The target is a POTRA domain-containing protein from Burkholderiales.

Target sequence: MRQTEQMMRQSQMQRSSQMREALPPAMVMSESTLLTVQVFKFSGNQLFTAEQLQSVVAGYANRPLNQHDLKHLTDAVSAAYRQAGWLVQAYIPRQDLSNGEITVQVIESIPPNKSLR

Starting nanobody, numbered sequentially rather than by an antibody scheme: DVQLVESGGGLVQPGGSLRLSCAASGFTFSSYAMGWFRQAPGKEREFIGAIGSSGDITFYAVSEWGRFTISRDNSKNTLYLQMNSLRPEDTAVYYCAAARELYFGNEDDYDYWGQGTLVTVSS

This is the structural model for those sequences.
């Protein structure tokens, strides 16, 4: 009983750690829904400041966005990095939106040719 | 007890406007996202839109963009739906709902529901 409980806790902790390390899937919007955001938040952006990235996506704020617009937004972020000489991934992960914030995740630490599994 | 009470429904002519209110009690309103849904006779309940707990993010059904505006006043624990340019197709029972966590405006995200207020758009 005690050993089984400990094993279950360890397994649960390991799954939690793997989920925290694993990137969430991209957010998918229904084609029938529009999203309006006042300010985008950014995570993982050490090479650019949030202010620099907010200026990159400024044209997307305060207007209705569909899923195609969100793809264009993340492409614009990736393109800004590429112009500065960095290859990064940018996407909007599935996330809890109830607090009124939407975060764009940037992944700066993995070059495209050095994928670790 | 958690309560969500819709008001402001009624009979309105096509092209008219209505403002619906949803008074909330029994939970921390400012910590919840809020949504509006409607159900026309013989149809499934459909999503109208939602607003995050701070009001900085809103969702709208594409068909309602430009005509309906969702807002909230956290100091009054009240959610609003401003409906303009109303059409007979907008005739439905309108429901407000509250979600602690909101991913995509799916009905399953919502923890609490009101009993609804009837809006009739007719000549």
């Amino acid at each position: 009983m005690r050993q089984t409980e400990q094993m279950m806790r360890q397994s649960q902790m390991q799954r939690s750690s793997q989920m925290r390390e694993a990137l969430p899937p991209a957010m998918v919007m229904s084609e029938s829904t529009l999203l309006t955001v006042q300010v985008f938040k950014f995570s993982g952006n050490q090479l650019f400041t949030a202010e620099q990235l907010q200026s990159v996506v400024a044209g997307y704020a305060n207007r209705p966005l569909n899923q195609h617009d969100l793809k264009h937004l993340t492409d614009a972020v990736s393109a800004a990095y590429r112009q500065a000489g960095w290859l990064v991934q940018a996407y909007i992960p599935r996330q809890d939106l109830s607090n009124g914030e939407i975060t764009v995740q940037v992944i700066e630490s993995i070059p495209p040719n050095k994928s670790l599994r | 007890d958690v309560q969500l009470v819709e008001s402001g429904g009624g009979l309105v002519q096509p092209g008219g406007s209505l403002r619906l209110s949803c008074a909330a009690s029994g939970f921390t309103f400012s910590s919840y996202a809020m949504g509006w849904f409607r159900q026309a006779p013989g149809k499934e309940r459909e999503f109208i839109g939602a607003i995050g707990s701070s009001g900085d993010i809103t969702f709208y059904a594409v068909s309602e963009w430009g005509r309906f505006t969702i807002s909230r006043d956290n100091s009054k624990n009240t959610l609003y739906l401003q409906m303009n340019s109303l059409r007979p197709e907008d005739t439905a029972v309108y429901y407000c709902a509250a979600a602690r966590e909101l991913y995509f405006g799916n009905e399953d995200d919502y923890d609490y529901w009101g009993q609804g207020t009837l809006v009739t758009v007719s000549s």

All structures and outcomes here are computed predictions, untested by experiment.

Problem: Round 1 makes D56L/I57L in the binder's CDR2. How does this compare with the start?

Solution: It is a better predicted binder and becomes the current lead. Position 56 keeps its backbone hydrogen bond to target Q38, and the leucine also packs against that residue. Binder L57 retains the contacts with target L35, V37, L97 and G100 and reaches target I102 too. Fuller nonpolar packing probably explains the gain, though either edit could supply it.

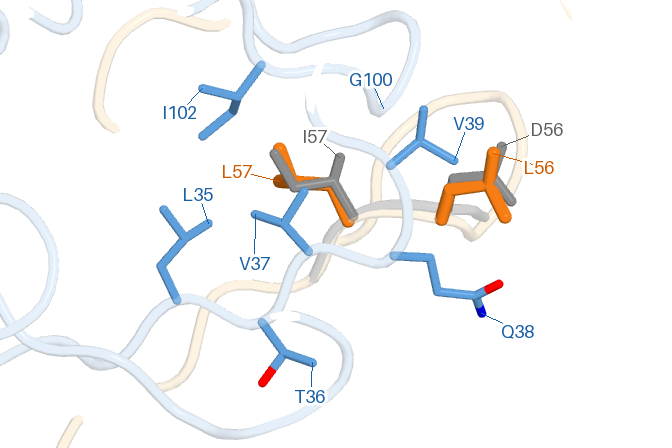
D56L/I57L, with old side chains in gray, new ones in orange, and target residues including L35, Q38 and I102 in blue. Throughout, dashed lines are the polar contacts of just the one model drawn; the text follows the consensus of the predictions, so the two can differ.

Problem: What do S54T in CDR2 and E101A in CDR3 do together?

Solution: They are expected to help, and both are carried forward. Threonine preserves serine's hydrogen bond to the backbone of target N99. Binder E101 lies against target D96, another negative charge, whereas the neutral alanine only grazes target D96 and S98. Relief of that repulsion is a likely reason, although E101A is not tested alone.

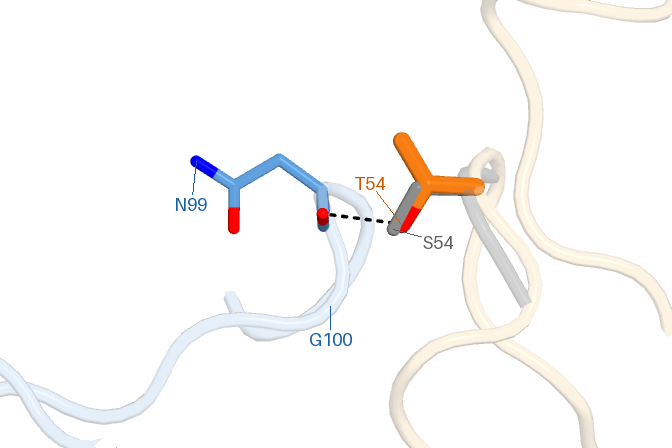
S54T beside target N99 and G100.

Problem: Round 3 tries R100S/Y103K in CDR3. What happens?

Solution: The result is a far poorer predicted binder, and the lead stands. Position 100 still bonds to target S98 through its backbone. Binder Y103 rests against target R94, Q95 and D96, but lysine only brushes the latter two. A flexible chain seems a poor substitute for the broad ring, even with an acidic neighbour on offer.

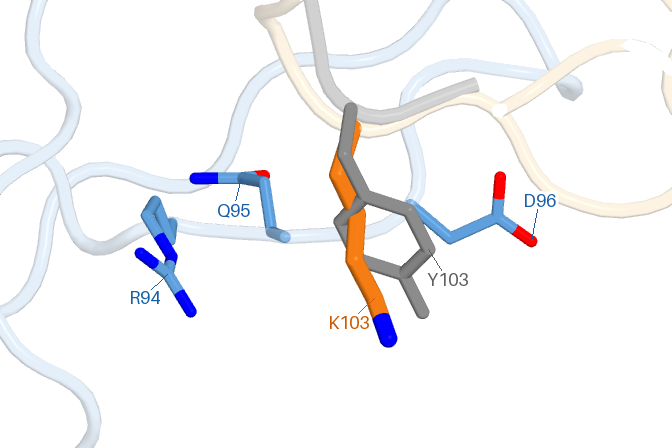
Y103K with target R94, Q95 and D96.

Problem: How does CDR2 respond to the larger side chains of S53Q/T58Y?

Solution: This pair is expected to hurt and is set aside. Both positions keep their main-chain pairing, and they add packing, Q53 with target S98 and N99 and Y58 with target T36. Elsewhere, binder T54 loses its bond to target N99, and binder F104 leaves target M27. The extra bulk may shift the fit of other residues.

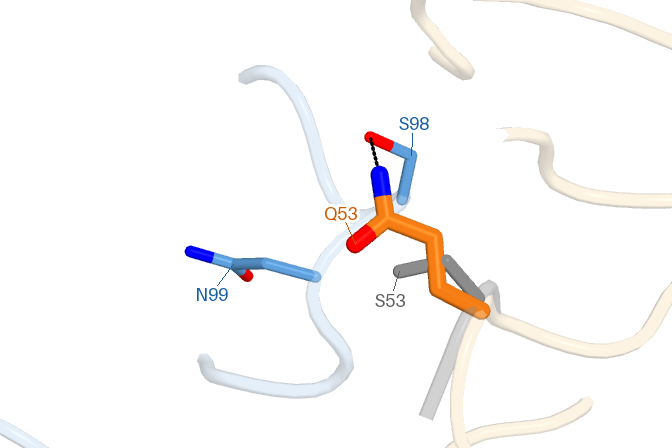
S53Q next to target S98 and N99.

Problem: In round 5, CDR3 receives L102I/E107L. What is the effect?

Solution: Predicted binding is much poorer, so neither edit stays. Like leucine, the isoleucine bonds through its backbone to target D96 and L97 and contacts target S98, and it adds packing with L97. Position 107 has no lasting contact before or after. Binder framework residue F47 loses touch with target T33, but the contacts do not explain so large a drop.

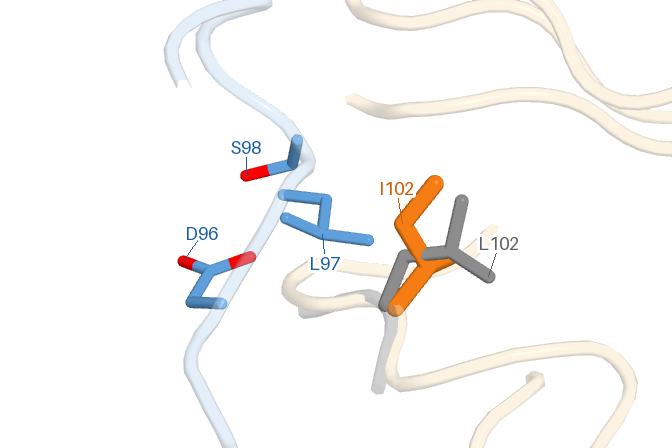
Binder edit L102I among target D96, L97 and S98.

Problem: What follows from shrinking a side chain in each of CDR2 and CDR3, with T54G/L102V?

Solution: The edits are expected to hurt badly and are dropped. In the lead, T54 bonds to target N99 and L102 lies along target D96 to S98. The variant cannot be placed reliably on the target, so there are no new contacts to interpret and no way to divide the blame.

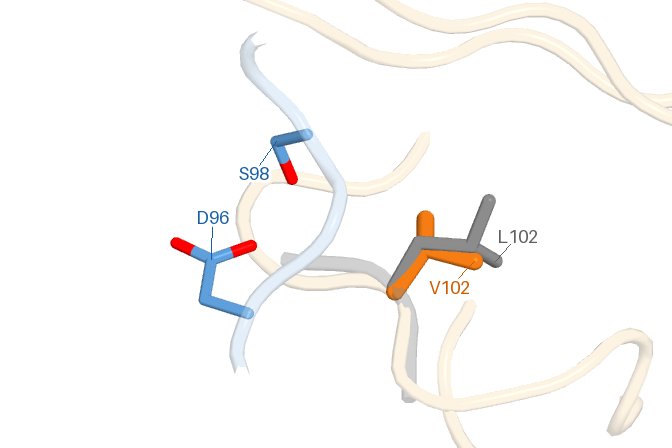
Binder edit L102V near target D96 and S98.

Problem: Round 7 changes two CDR3 neighbours with L102H/Y103R. How does it fare?

Solution: It is a far poorer predicted binder than the current lead. The original leucine and tyrosine together cover the target loop from R94 to S98. With histidine and arginine, no dependable binding arrangement emerges. This suggests that the loop prefers nonpolar and aromatic surface to these more polar groups.

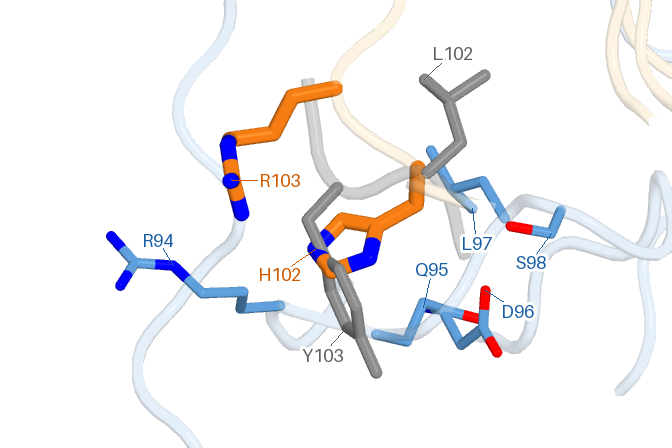
L102H/Y103R along target R94 to S98.

Problem: What does Y103D/F104L, which removes two aromatic rings from CDR3, do?

Solution: It makes a poorer predicted binder and is not kept. Binder D103 forms a salt bridge with target R94 in place of tyrosine's packing across R94 to D96. Binder L104 holds target M27, M29 and L97 but loses L35, and binder R100 loses its backbone bond to target S98. The charge pair and some new packing by binder A101 and L102 apparently fail to cover these losses.

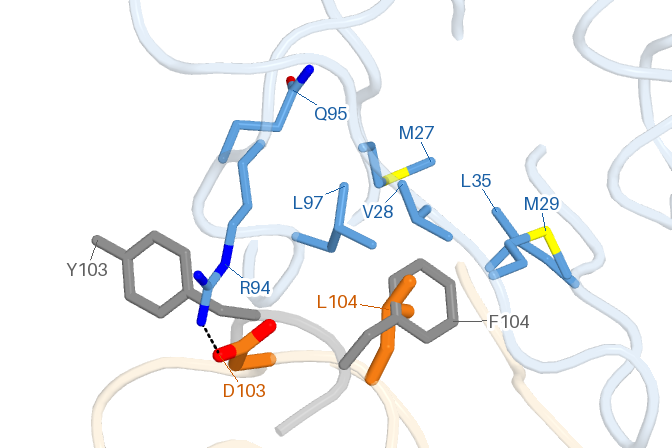
Y103D/F104L with target residues including M27, M29, L35 and R94.

Problem: Round 9 combines F59V in CDR2 with L102N in CDR3. What is the outcome?

Solution: The combination is expected to hurt greatly, leaving the lead unchanged. Position 59 trades target L35 for T33. Asparagine at 102 makes no stable contact, losing even leucine's backbone bonds to target D96 and L97, while binder Y103 moves from target R94 and Q95 toward L97. The leucine may help seat the whole loop, though F59V could contribute.

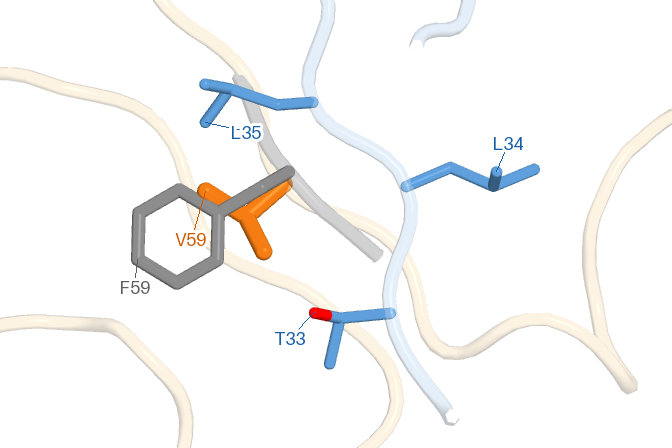
F59V facing target T33, L34 and L35.

Problem: How does A33S in CDR1 perform alongside L102R in CDR3?

Solution: A much poorer predicted binder results, and it is discarded. Binder A33 and L102 both touch target S98 in the lead, but the variant's placement is too uncertain to assign contacts. A long, charged arginine may fit badly in leucine's place, although this round cannot separate the edits.

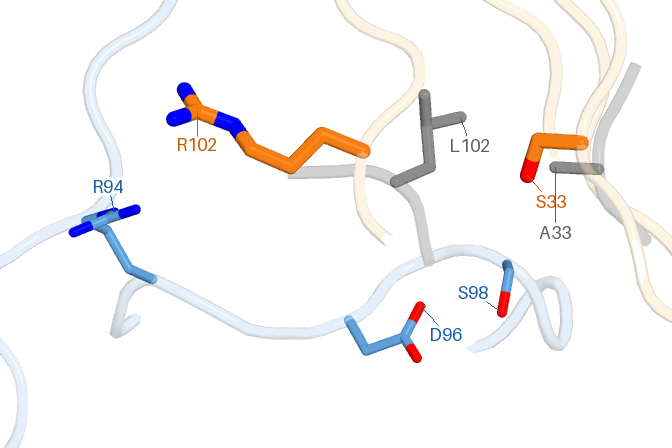
A33S/L102R with target R94, D96 and S98.

Problem: Round 11 replaces a glycine in each of CDR2 and CDR3, giving G52S/G105D. What happens?

Solution: This is a far better predicted binder and takes over as the current lead. Binder D105 hydrogen-bonds to target T33, where glycine has no lasting contact, and the neighbouring F104 gains packing with target S30 and T33. Position 52 still only skims the target, now from L97 to G100. Some packing by binder F47 and L57 is lost. Replacing glycines may also steady the loops, but neither edit can take sole credit.

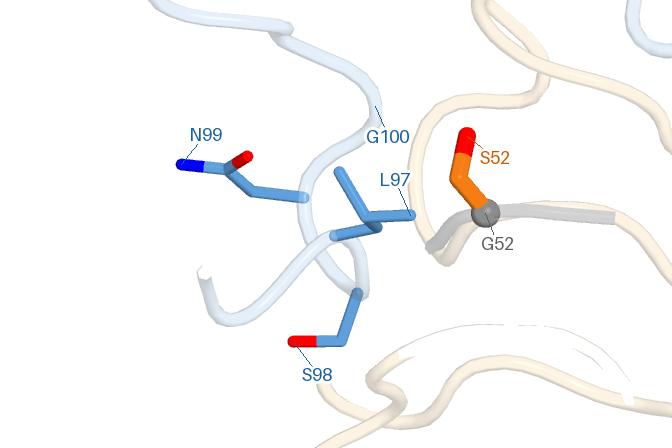
G52S beside target L97, S98, N99 and G100.

Problem: What comes of putting two rings into CDR2 with S53H/L57W?

Solution: They are expected to hurt severely and are not adopted. In the lead, S53 bonds to the backbone of target S98, and L57 sits among target L97, G100 and I102. The variant yields no trustworthy complex. Crowding at these closely fitted positions is a plausible cause.

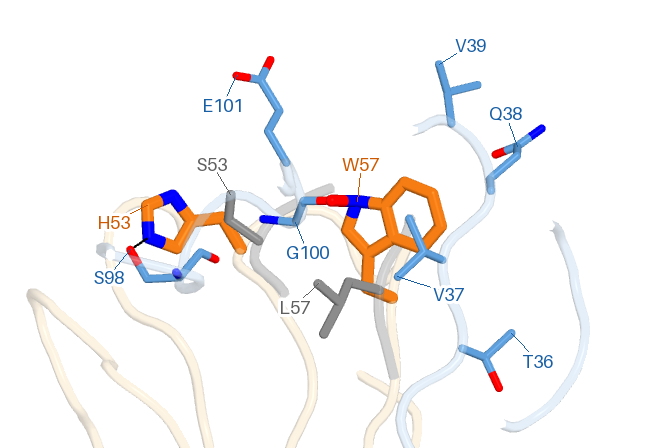
S53H/L57W with target residues including V37, S98 and G100.

Problem: Round 13 tries T54P/D105G, placing proline in CDR2 and restoring a CDR3 glycine. How does it compare?

Solution: Predicted binding is poorer, so T54 and D105 remain. Proline touches target N99 but cannot donate threonine's hydrogen bond. Glycine gives up the bond to target T33, and binder F104 loses target S30 and T33. That reversal fits a useful role for D105, though the proline may share the cost.

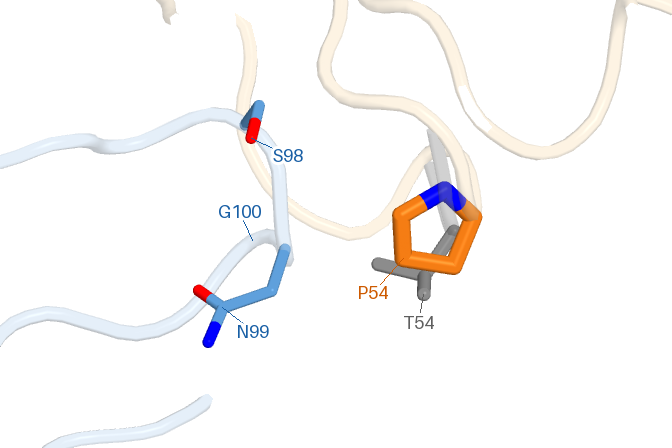
T54P near target S98, N99 and G100.

Problem: What is the effect of T54N/T58L in CDR2?

Solution: Predicted binding is about the same, and the lead is retained. Asparagine takes over the bond to the backbone of target N99. Position 58 pairs with target T36 through main-chain atoms, which leucine supplies equally well. Binder L56 loses contact with target G100 at little apparent cost.

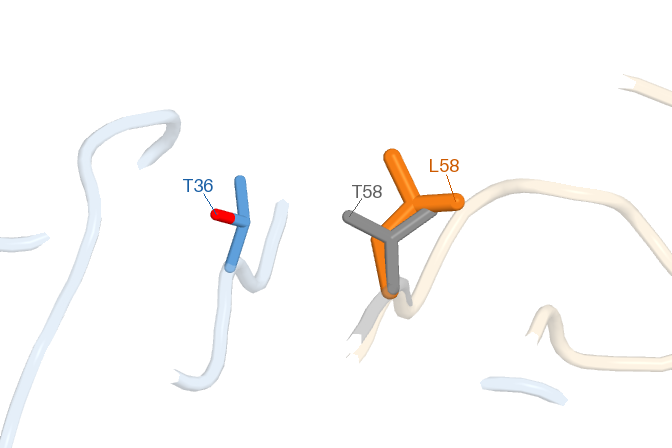
T58L against target T36.

Problem: Round 15 adds positive charge to CDR2 and CDR3 through G55K/L102R. What results?

Solution: The variant is a far poorer predicted binder and goes no further. Binder K55 gains a backbone bond to target Q38. Binder R102 stretches along target R94 to D96 and still pairs with L97, but loses leucine's bond to D96 and packing with S98. Binder Y103 leaves target Q95 and D96, and binder R100 loses its bond to target S98. Arginine appears to displace the tyrosine from its site.

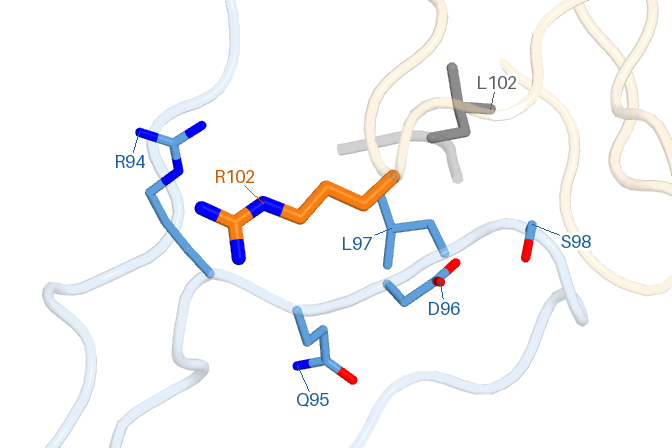
Binder edit L102R along target R94 to S98.

Problem: How does the design fare with L56I in CDR2 and Y103K in CDR3?

Solution: These edits are expected to hurt a great deal, and the lead stays. Isoleucine reproduces leucine's contacts with target Q38, V39 and G100. Lysine packs only against target Q95, giving up R94 and D96. Since round 3 shares both Y103K and a large drop, that edit is the likelier cause.

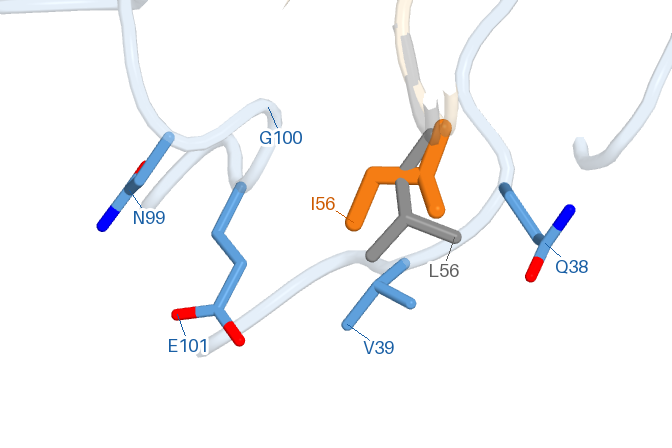
L56I with target residues including Q38, V39 and G100.

Problem: Round 17 lengthens side chains in CDR1 and CDR2 with A33L/T54Q. What follows?

Solution: The pair is expected to make little difference and is not carried forward. Binder L33 contacts target S98 as alanine does, while Q54 loses the bond to target N99. The bond from binder D105 to target T33 also disappears, so neither seems indispensable. Gains elsewhere may compensate: binder G55 bonds to target Q38, and binder L57 regains target L35 and V37.

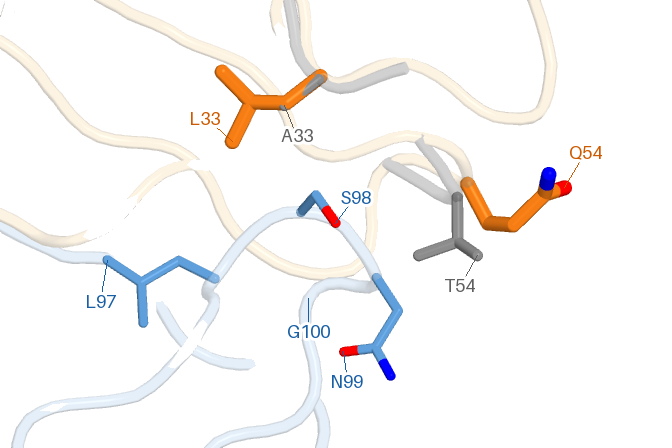
A33L/T54Q around target L97 to G100.

Problem: What do two serines in CDR3, Y103S/D105S, do?

Solution: They give a poorer predicted binder, so the lead holds. Binder S103 makes only glancing contact with target Q95 and L97, replacing tyrosine's broad packing. Binder S105 lies near target S30 and T33 without aspartate's hydrogen bond. Both serines are probably too short to do the same work.

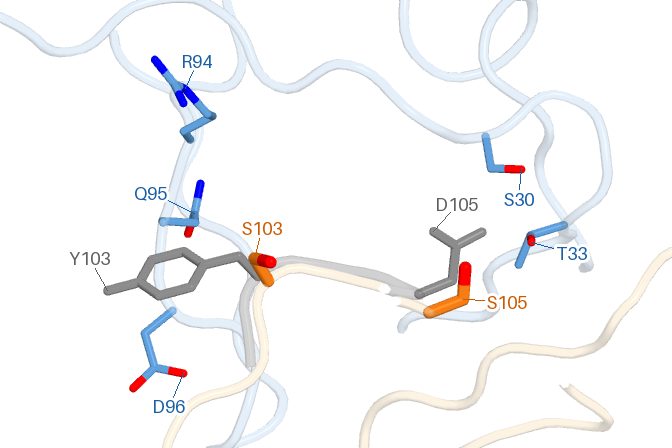
Y103S/D105S with target S30, T33 and R94 to D96.

Problem: Round 19 edits the same positions as Y103H/D105R. How does this version compare with the current lead?

Solution: It is expected to hurt and is left out. Histidine keeps packing with target Q95 and D96 but misses R94. Arginine bonds to target S32 instead of T33, and binder F104 loses target S30 while gaining L97. The smaller ring and relocated bond seem to be only partial replacements.

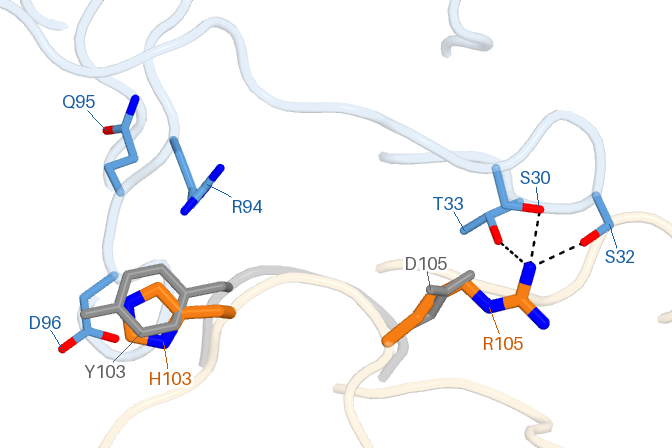
Y103H/D105R with target S30, S32, T33 and R94 to D96.

The best design overall is the lead from round 11. It carries G52S/S54T/D56L/I57L/E101A/G105D, has a confidently modelled interface, and is a far better predicted binder than the start.

Final sequence: DVQLVESGGGLVQPGGSLRLSCAASGFTFSSYAMGWFRQAPGKEREFIGAISSTGLLTFYAVSEWGRFTISRDNSKNTLYLQMNSLRPEDTAVYYCAAARALYFDNEDDYDYWGQGTLVTVSS

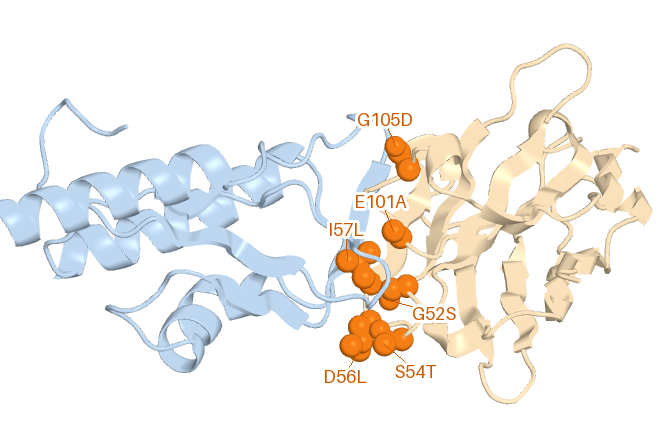
The whole final complex, with the target in pale blue, the binder in pale orange and side chains that differ from the start as orange spheres.

The predictions favor a binder that engages two parts of this target. Along target S32 to Q38, binder positions 56, 58, 60 and 62 pair backbone to backbone, with nonpolar packing from L56, V62 and W65. At the target loop from R94 to G100, they favor a small serine at binder position 53, leucines at 57 and 102, and tyrosine at 103. Every variant that replaces binder L102 or Y103 is a poorer predicted binder, although each carries two edits.

Around that core, the favored binder has a small neutral residue at 101 near target D96, phenylalanine at 104 against target M29 and L35, and serine at 52 together with aspartate at 105, which reaches target T33. Binder positions 33, 54 and 58 allow some variation, with several polar side chains tolerated at 54. The predictions argue against acid beside target D96, bulky replacements at binder 53 and 57, and trading the packing of binder L102 or Y103 for a charged or small polar side chain.